# Reading an antibody interface on a DUF211 protein

The surface this antibody covered was built around a helix carrying both acidic and basic side chains. On one side of it lay strands with a patch of aliphatic residues, and on the other a second helix presenting an arginine. The target was a DUF211 domain-containing protein from the TACK group, and the binder was an antibody Fv.

Target sequence: MSETRESVLITRLVLDVLKPHQPDIVEFSKRLAGVKGVRRVDSSVLEMDAETETVKLIIDGNDLDVEVIGETIKALGGAIHSVDATVVEKIERKR

Starting Fv: VH: QVQLQESGPGLVKPSETLSLTCSVSGGSSSVYTITWIRQPPGKGLEWVGYILSSGITSYNPSLKSRITISVAPSKNHFSLELTSMTAADTAVYYCARRDGGLNPEREYWGQGTLVTVSS VL: DIVMTQSPVSLPVTPGEPASISCNSSQSLLSILGGNDLDWYLQKPGQSPKLMIYLGSRRGFGVPDRFSGSGSGTDFTLKISRVEAEDVGVYYCMQSFQSSYTFGPGTRVDIK

The two are predicted to dock like this:
């Protein structure tokens, strides 16, 4: 019996992240873009302190694995202060 | 294929500094955590500390004044130094590697090296 | 610091039957993005530990699907749906919620 199921995918995640100065924002973003399902990382420095910087991350993708993104940010030395926005899309699941 | 191997002295005198090296071969990820874990004979696992691919370290609070974890410029050798060794530090020492979010299901362990502190 | 506890301390098992191991943390391990920072390890006799479960419920590489992890926050369970002889050893939970990680004390699983 074939039936269509609705699925809810996360396609954008906007994060406020406290990161160390190293790796720099370019390298940090390139490494984060390597996570499966991520298509684009748009990053901006919002605030600079002596040992850290606050970065806004806009992460786009086709089915973001937010738990793995969180773990990757942690492995890069970052700490997520807040989840500022998300986009979810309802689609029919095709497999 | 990623392989890890611990090396260093098997015997350390009391009050001396232990120095261990974790050699990593393979591995293509630029996002990783290298963790040191120890296990006293017949006892459970104790987390010693880690170093992230960024160079950030974190140490077990009960040991942290005695620990230094570092990385060689080649990024293929990671060191653990533990000062002021006592009999309580006798353990098998392991290193392990976890690749951030690229292969979150994979964690690689060395086979461990026994370090004995004896007078 | 987060205190990790496990029960039982020792679990005798019969091959073919289910087994269940509990892990409790003194603080929630649920991260801001919804992952639980709780891993499970198996150390077979004479071997290095092996990652069995990560993020509370995801199986590690090459881990048979008879192993499952469940729970959230402070209470976690590792289940083996049908125990096999190769499953004997000591099971440890570990929290990575804080920057300083903590292992649980271990649960020894042996064949009766």
């Amino acid at each position: 019996m074939s039936e269509t199921r609705e699925s809810v995918l996360i396609t954008r995640l906007v994060l406020d992240v406290l990161k160390p100065h190293q790796p720099d924002i370019v390298e940090f973003s390139k490494r984060l873009a390597g996570v499966k399902g991520v298509r684009r990382v748009d990053s901006s420095v919002l605030e600079m302190d002596a040992e850290t910087e606050t970065v806004k991350l806009i992460i786009d993708g086709n089915d973001l694995d937010v738990e793995v993104i969180g773990e990757t940010i942690k492995a890069l030395g970052g700490a997520i202060h807040s989840v500022d926005a998300t986009v979810v899309e309802k689609i029919e699941r095709k497999r | 294929q990623v392989q890890l191997q611990e090396s260093g002295p098997g015997l350390v005198k009391p009050s001396e500094t232990l120095s261990l090296t974790c050699s990593v071969s393979g591995g293509s990820s630029s996002v990783y955590t290298i963790t040191w874990i120890r296990q006293p004979p017949g006892k459970g696992l104790e987390w010693v500390g880690y170093i992230l691919s960024s160079g950030i370290t974190s140490y077990n609070p009960s040991l942290k004044s005695r620990i230094t974890i570092s990385v060689a410029p080649s990024k293929n050798h990671f060191s653990l130094e533990l000062t002021s060794m006592t009999a309580a530090d006798t353990a098998v020492y392991y290193c392990a590697r976890r690749d951030g979010g690229l292969n979150p299901e994979r964690e690689y362990w060395g086979q461990g090296t026994l370090v004995t502190v004896s007078s | 610091d987060i205190v990790m506890t496990q029960s039982p301390v020792s679990l005798p098992v019969t091959p073919g039957e289910p087994a269940s191991i509990s892990c409790n943390s003194s603080q929630s391990l649920l991260s801001i993005l919804g992952g639980n920072d709780l891993d499970w390890y198996l150390q077979k006799p004479g071997q290095s530990p092996k990652l069995m479960i990560y993020l509370g419920s995801r199986r590690g590489f090459g881990v048979p699907d008879r192993f499952s992890g469940s729970g959230s926050g402070t209470d976690f369970t590792l289940k083996i749906s049908r125990v096999e002889a190769e499953d004997v050893g000591v099971y440890y939970c570990m929290q990575s919620f804080q920057s300083s990680y903590t292992f649980g004390p271990g649960t020894r699983v042996d064949i009766k």

All structures and binding outcomes here are computed predictions, with no affinity measurements behind them. Binder residues are marked HC for the heavy chain or LC for the light chain, and unmarked residues belong to the target. Numbering runs sequentially along each chain and follows no antibody scheme.

A script chose the substitutions. Each mutant was built on the best design so far, called the reference, and compared with it.

## The strand patch and the central helix

Upon LC I32V, the complex was predicted to form less readily, and the starting design remained the reference. The isoleucine, in CDR-L1, had packed against I80 and S82 on a target strand. Valine, one carbon shorter, only grazed I80, H81 and V83. That extra reach probably helped the loop sit snugly on the strand.

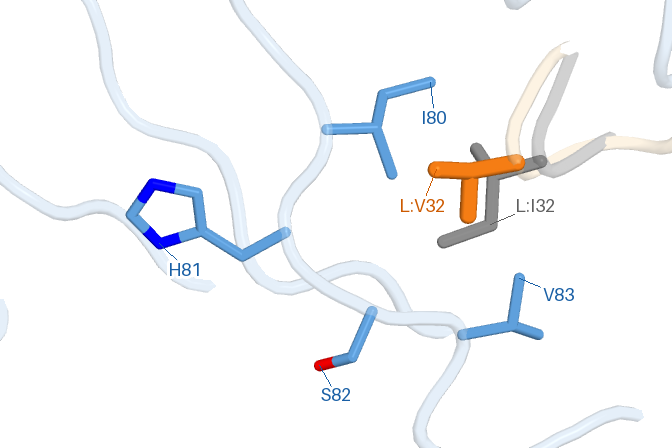
LC I32V beside I80, H81, S82 and V83, with the old side chain in gray, the new one in orange and target residues in blue. In every panel, a dashed line is a polar contact in that particular model; the text goes by what most predictions agree on, which may be fewer bonds.

For HC P104T/LC L33Y, the predicted outcome was a large loss of affinity. The CDR-H3 proline had rested on V68, while the CDR-L1 leucine had nestled among L13, V66, I80 and V83. The mutant could not be placed on the target with confidence. Tyrosine may have been too bulky for that aliphatic patch, or threonine may have loosened CDR-H3, but the pair could not be separated.

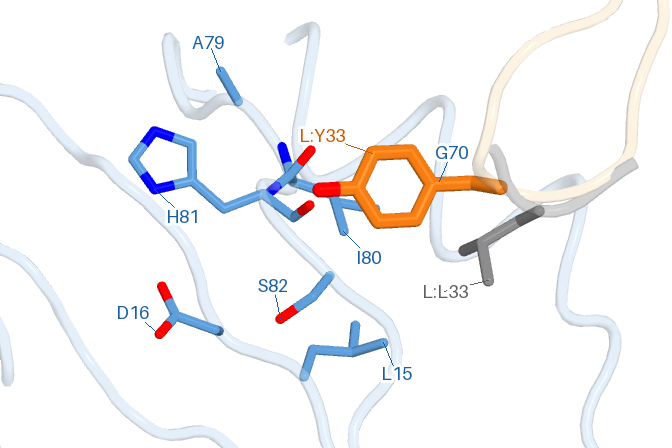
LC L33Y, laid onto the earlier design's pose, near L15, G70, I80, H81 and S82.

Mutant HC S53D/G101H, assessed against the target, showed a steep drop in predicted affinity and had no reliable binding geometry. HC S53 in CDR-H2 had only brushed R31 and A75, whereas HC G101 in CDR-H3 had made a backbone hydrogen bond to T72. A histidine could crowd such a close approach, although the aspartate may have contributed too.

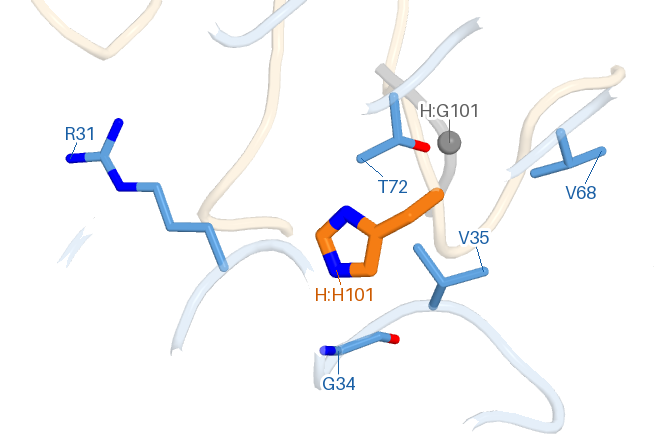
HC G101H with R31, G34, V35, V68 and T72.

Consider LC D37Y, which was predicted to improve binding and became the new reference. The CDR-L1 aspartate had formed a salt bridge with K74, but it also sat close to the like-charged E71. Tyrosine packed against both. Giving up the salt bridge was apparently worthwhile, perhaps because a neutral ring removed the repulsion and could lie along the carbon portions of the two long side chains.

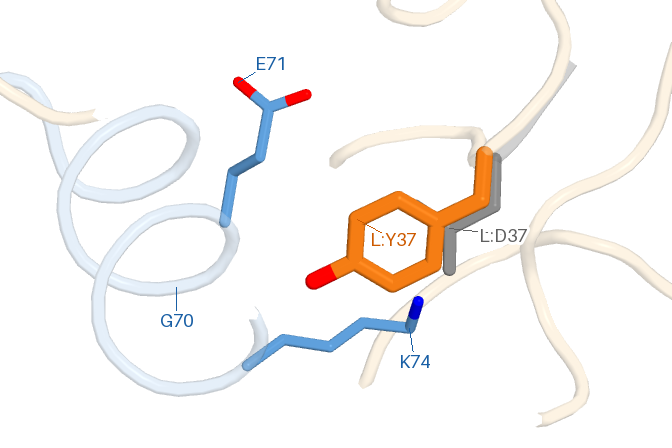
LC D37Y with G70, E71 and K74.

## The heavy chain near A75 and R31

As I read the prediction, HC L52Y was a major loss for binding, and it was dropped. The CDR-H2 leucine had made only glancing contact with K74, A75 and G77. Tyrosine packed on A75 and G77, but elsewhere HC L102 lost its packing on G34 and LC L33 lost L13. Changes in both chains suggest that the larger side chain nudged the whole Fv out of its seat.

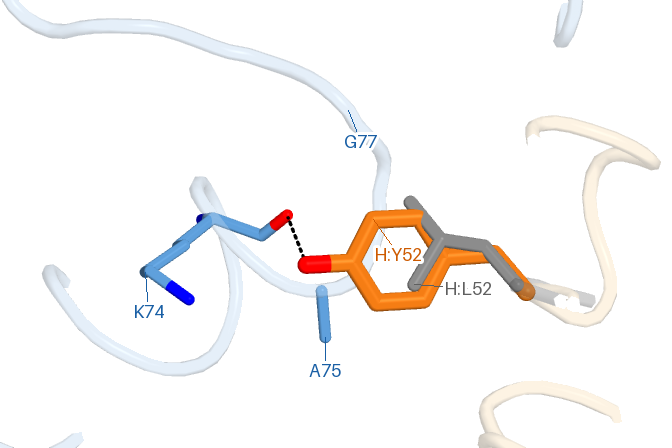
HC L52Y with K74, A75 and G77.

For HC V31A, predicted binding pointed sharply downward. In the reference, this CDR-H1 valine had packed against R31, T72 and L76, bridging the two helices. With alanine, no convincing complex emerged. Since this was a lone substitution, it made a good case that the valine's two methyl groups supplied important packing.

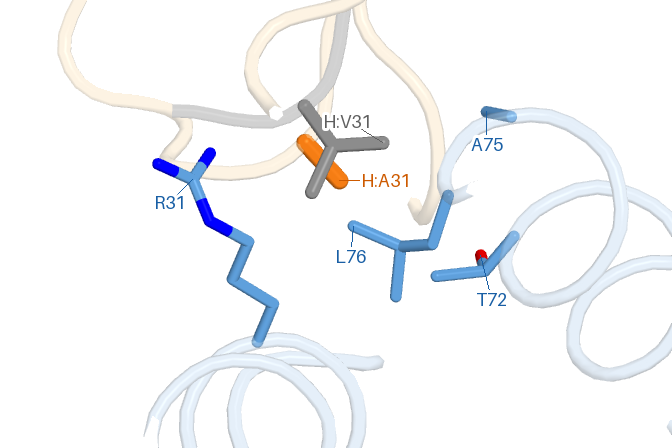
HC V31A with R31, T72, A75 and L76.

## Charged residues around the rim

Upon LC G34E/L55I, the modelled complex formed far less readily, and its arrangement was uncertain. LC G34 in CDR-L1 had just skimmed E67, and LC L55 in CDR-L2 had packed on it. A new glutamate there could have been repelled by E67, while isoleucine, branching nearer the backbone, might have fitted poorly. Either could account for the result.

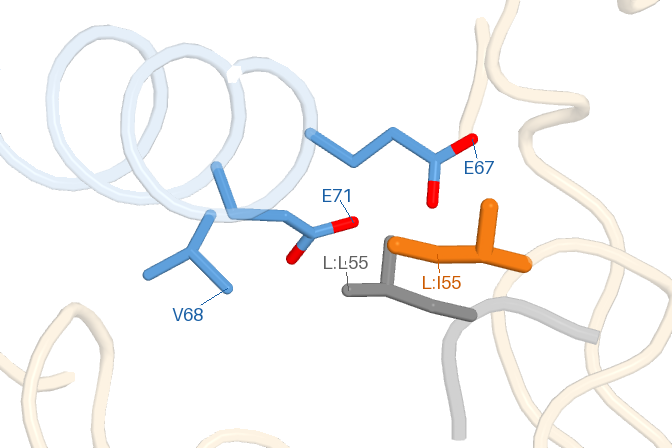
LC L55I with E67, V68 and E71.

The prediction for HC V31E/S54Q was a large loss of affinity. The glutamate made a salt bridge with R31 and packed on it, but it came close to the acidic E27 and lacked the valine's packing on T72 and L76. In CDR-H2, HC S54 had packed on P23, whereas glutamine only brushed P23, R31 and L76.

HC S30 also lost its hydrogen bond and packing with R31, and HC L102 came away from G34. The blame could not be divided, but the result agreed with the alanine mutant in suggesting that HC position 31 needed nonpolar bulk.

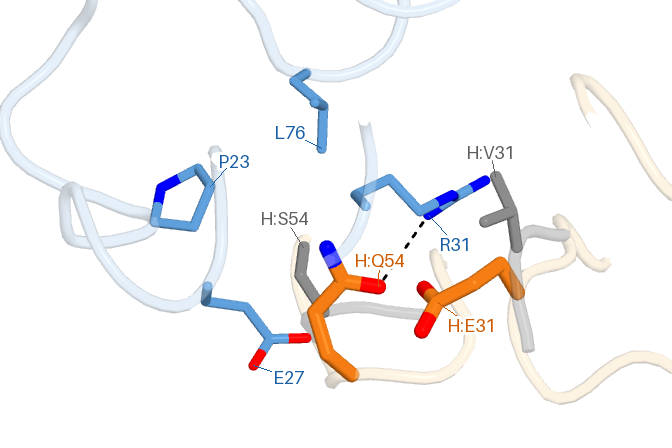
HC V31E/S54Q, with the old binder laid onto the new pose, near P23, E27, R31 and L76.

Mutant HC S30D/LC G35E came out with much lower computed affinity and no dependable placement on the target. HC S30 in CDR-H1 had packed on R31 and hydrogen-bonded to it through the backbone, while LC G35 in CDR-L1 had lain lightly against E67. An aspartate near an arginine looks attractive, but any benefit may have been swamped by putting a glutamate beside E67. Neither substitution was tested alone.

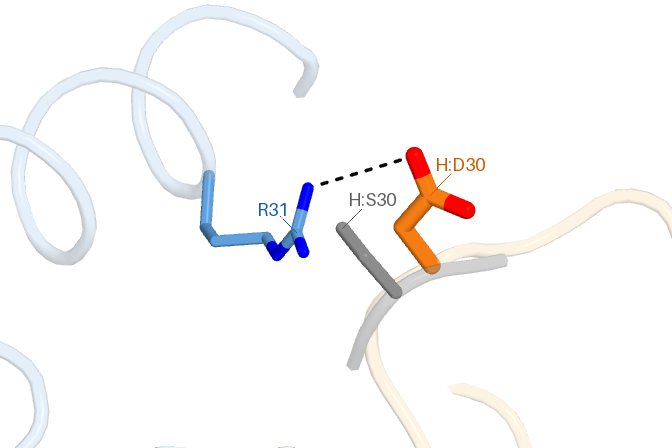
HC S30D with R31.

## CDR-H3 and the helix face around E71

Take HC G100Y/LC L30V, which was predicted to improve binding greatly and became the reference, with LC D37Y carried along. HC G100 had scarcely reached T72. The tyrosine spread across E71, T72 and A75, although HC L102 gave up its packing on G34. LC position 30 had no consistent target contact as either leucine or valine. The ring covering more of the helix is the likelier explanation, but no mutant isolated it.

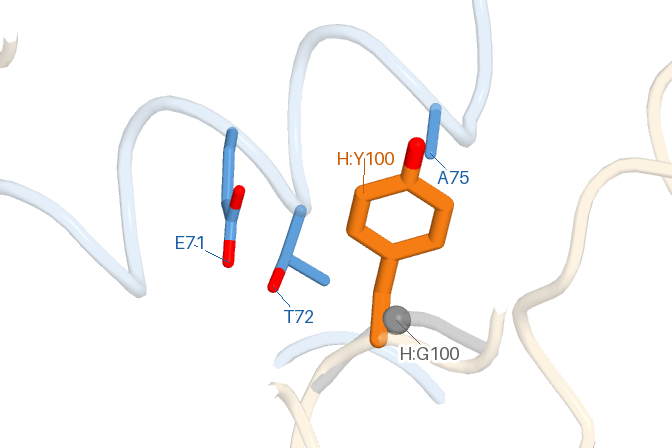
HC G100Y with E71, T72 and A75.

To my eye, LC L55R was a heavy loss for predicted binding, and the leucine stayed. Leucine had packed on E67 and E71. Arginine packed on both and on V68, hydrogen-bonded to the E67 backbone and formed a salt bridge with E71. Elsewhere, HC G101 gained a backbone hydrogen bond with K36, HC L102 regained G34 and LC R58 packed on E67, while LC L33 lost L13.

These contacts do not readily explain the outcome. Possibly the cost of stripping water from the arginine, or a shift at the strand patch, outweighed the additions.

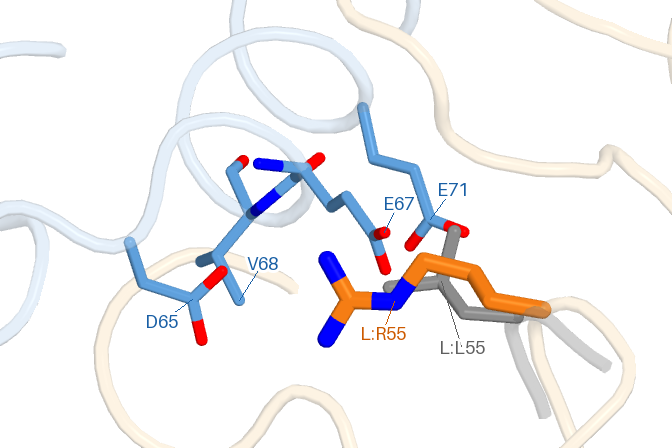
LC L55R with D65, E67, V68 and E71.

For HC L52W/LC I32V, the direction of predicted binding was steeply down. Tryptophan packed on A75, where leucine had been a light touch, and the valine kept I80 but not S82. HC S53 gained a hydrogen bond to R31, but HC K75 came near that like-charged arginine. Packing was lost between HC S30 and R31, HC V31 and A75, and HC I56 and P20. Both the valine and an aromatic at HC position 52 had already fared poorly alone, so both may have contributed.

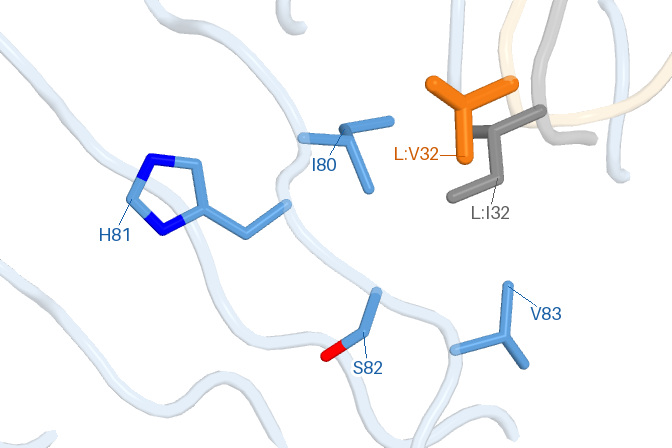
LC I32V with I80, H81, S82 and V83.

Upon HC R98F/LC Y54N, the complex was expected to form less readily. HC R98 in CDR-H3 had formed a salt bridge with E71 in the reference, and phenylalanine made no lasting target contact. At the LC framework position, asparagine hydrogen-bonded to E71, which tyrosine had only grazed.

HC L102 and HC P104 lost their packing on K36 and V68, respectively. New contacts from HC S53 to R31, HC S54 to P23 and HC G101 to K36 did not compensate. Losing the salt bridge and rearranging CDR-H3 plausibly drove the decline, though the substitutions were not separated.

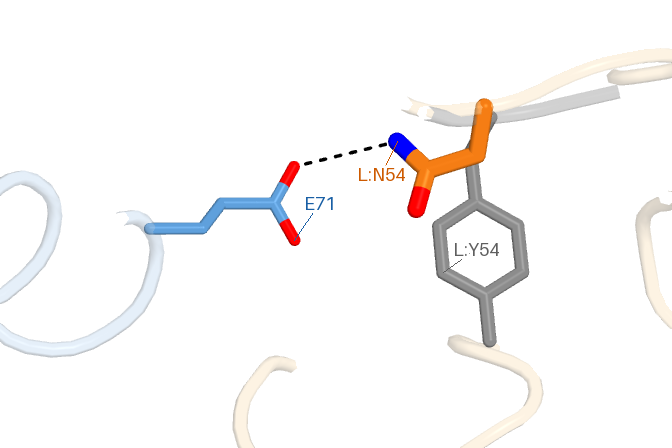
LC Y54N with E71.

## The edges of the footprint

With HC L52Y/LC G35Y, the predicted outcome was a large loss of affinity, and no trustworthy pose was found. Both original residues had sat lightly on the target, the leucine by K74, A75 and G77 and the glycine by E67. HC L52Y had been damaging alone in an earlier reference, so this mutant said little about the LC tyrosine. Light contact evidently did not guarantee room for a ring.

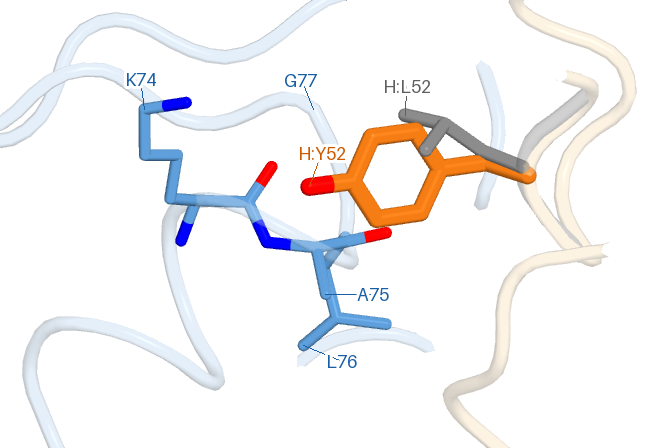
HC L52Y, laid onto the earlier design's pose, near K74, A75, L76 and G77.

Mutant HC I56L showed essentially no change in predicted affinity, so the reference stood. Both isomers packed on P20 from CDR-H2. This contact seemed to tolerate either branching pattern in a nonpolar side chain.

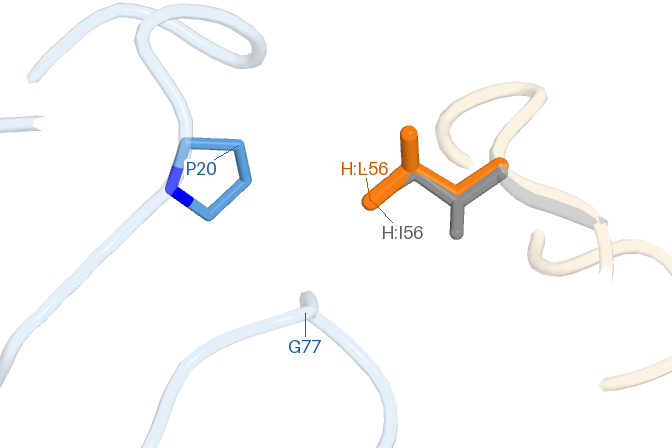
HC I56L with P20 and G77.

Consider HC S30H, which left predicted binding about where it was and was not kept. Serine's packing and backbone hydrogen bond with R31 gave way to a faint histidine contact, while HC G101 gained a backbone hydrogen bond with K36. The new bond may have offset the loss, or the serine contact may never have mattered much.

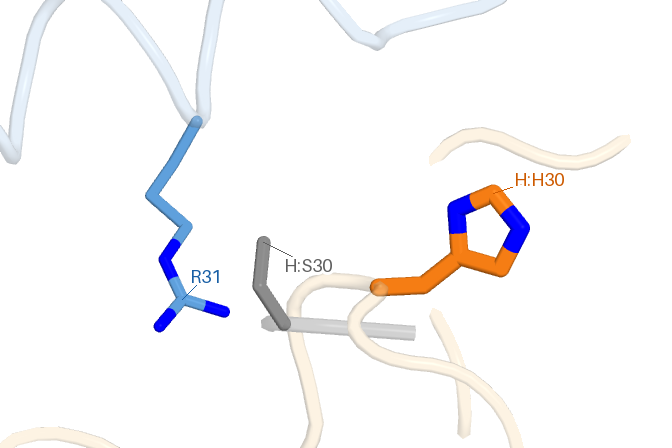
HC S30H with R31.

## The interface as a whole

The best design overall carried HC G100Y, LC L30V and LC D37Y. It was predicted to bind far better than the starting Fv, with a confidently modelled interface.

Final Fv: VH: QVQLQESGPGLVKPSETLSLTCSVSGGSSSVYTITWIRQPPGKGLEWVGYILSSGITSYNPSLKSRITISVAPSKNHFSLELTSMTAADTAVYYCARRDYGLNPEREYWGQGTLVTVSS VL: DIVMTQSPVSLPVTPGEPASISCNSSQSLVSILGGNYLDWYLQKPGQSPKLMIYLGSRRGFGVPDRFSGSGSGTDFTLKISRVEAEDVGVYYCMQSFQSSYTFGPGTRVDIK

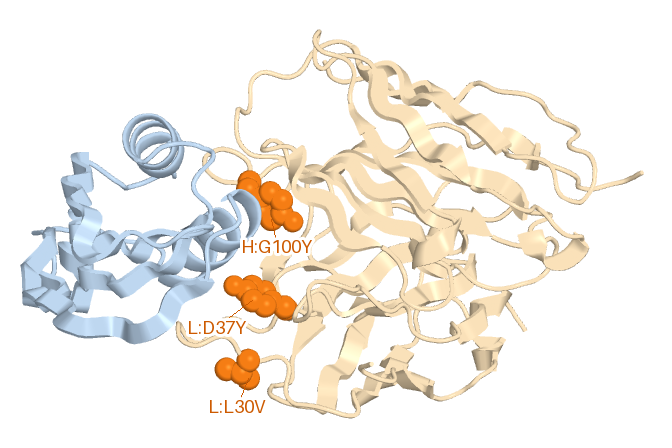
The whole final complex, with the target in pale blue, the binder in pale orange and side chains that differ from the start as orange spheres.

The predictions favored aromatic cover for the central helix, with LC Y37 against E71 and K74 and, less certainly because it came with a second substitution, HC Y100 across E71, T72 and A75. They also favored aliphatic side chains of the right size: HC V31 between the helices, LC I32 on the strand and LC L55 against E67 and E71. LC L33 on the aliphatic patch, HC G101 at T72, HC P104 on V68 and the HC R98 salt bridge to E71 looked worth keeping, though they were changed only in pairs. The LC R58 salt bridges to D65 and E67 and the LC S96 backbone hydrogen bond to K74 went untested. HC positions 30 and 56 allowed some variation.

The modelled results argued against aromatics at HC position 52, against shortening HC V31 or LC I32, and, more tentatively, against acidic residues beside E67 or E71. They also discouraged trading a well-seated nonpolar side chain for a charged one, even when it offered a new salt bridge.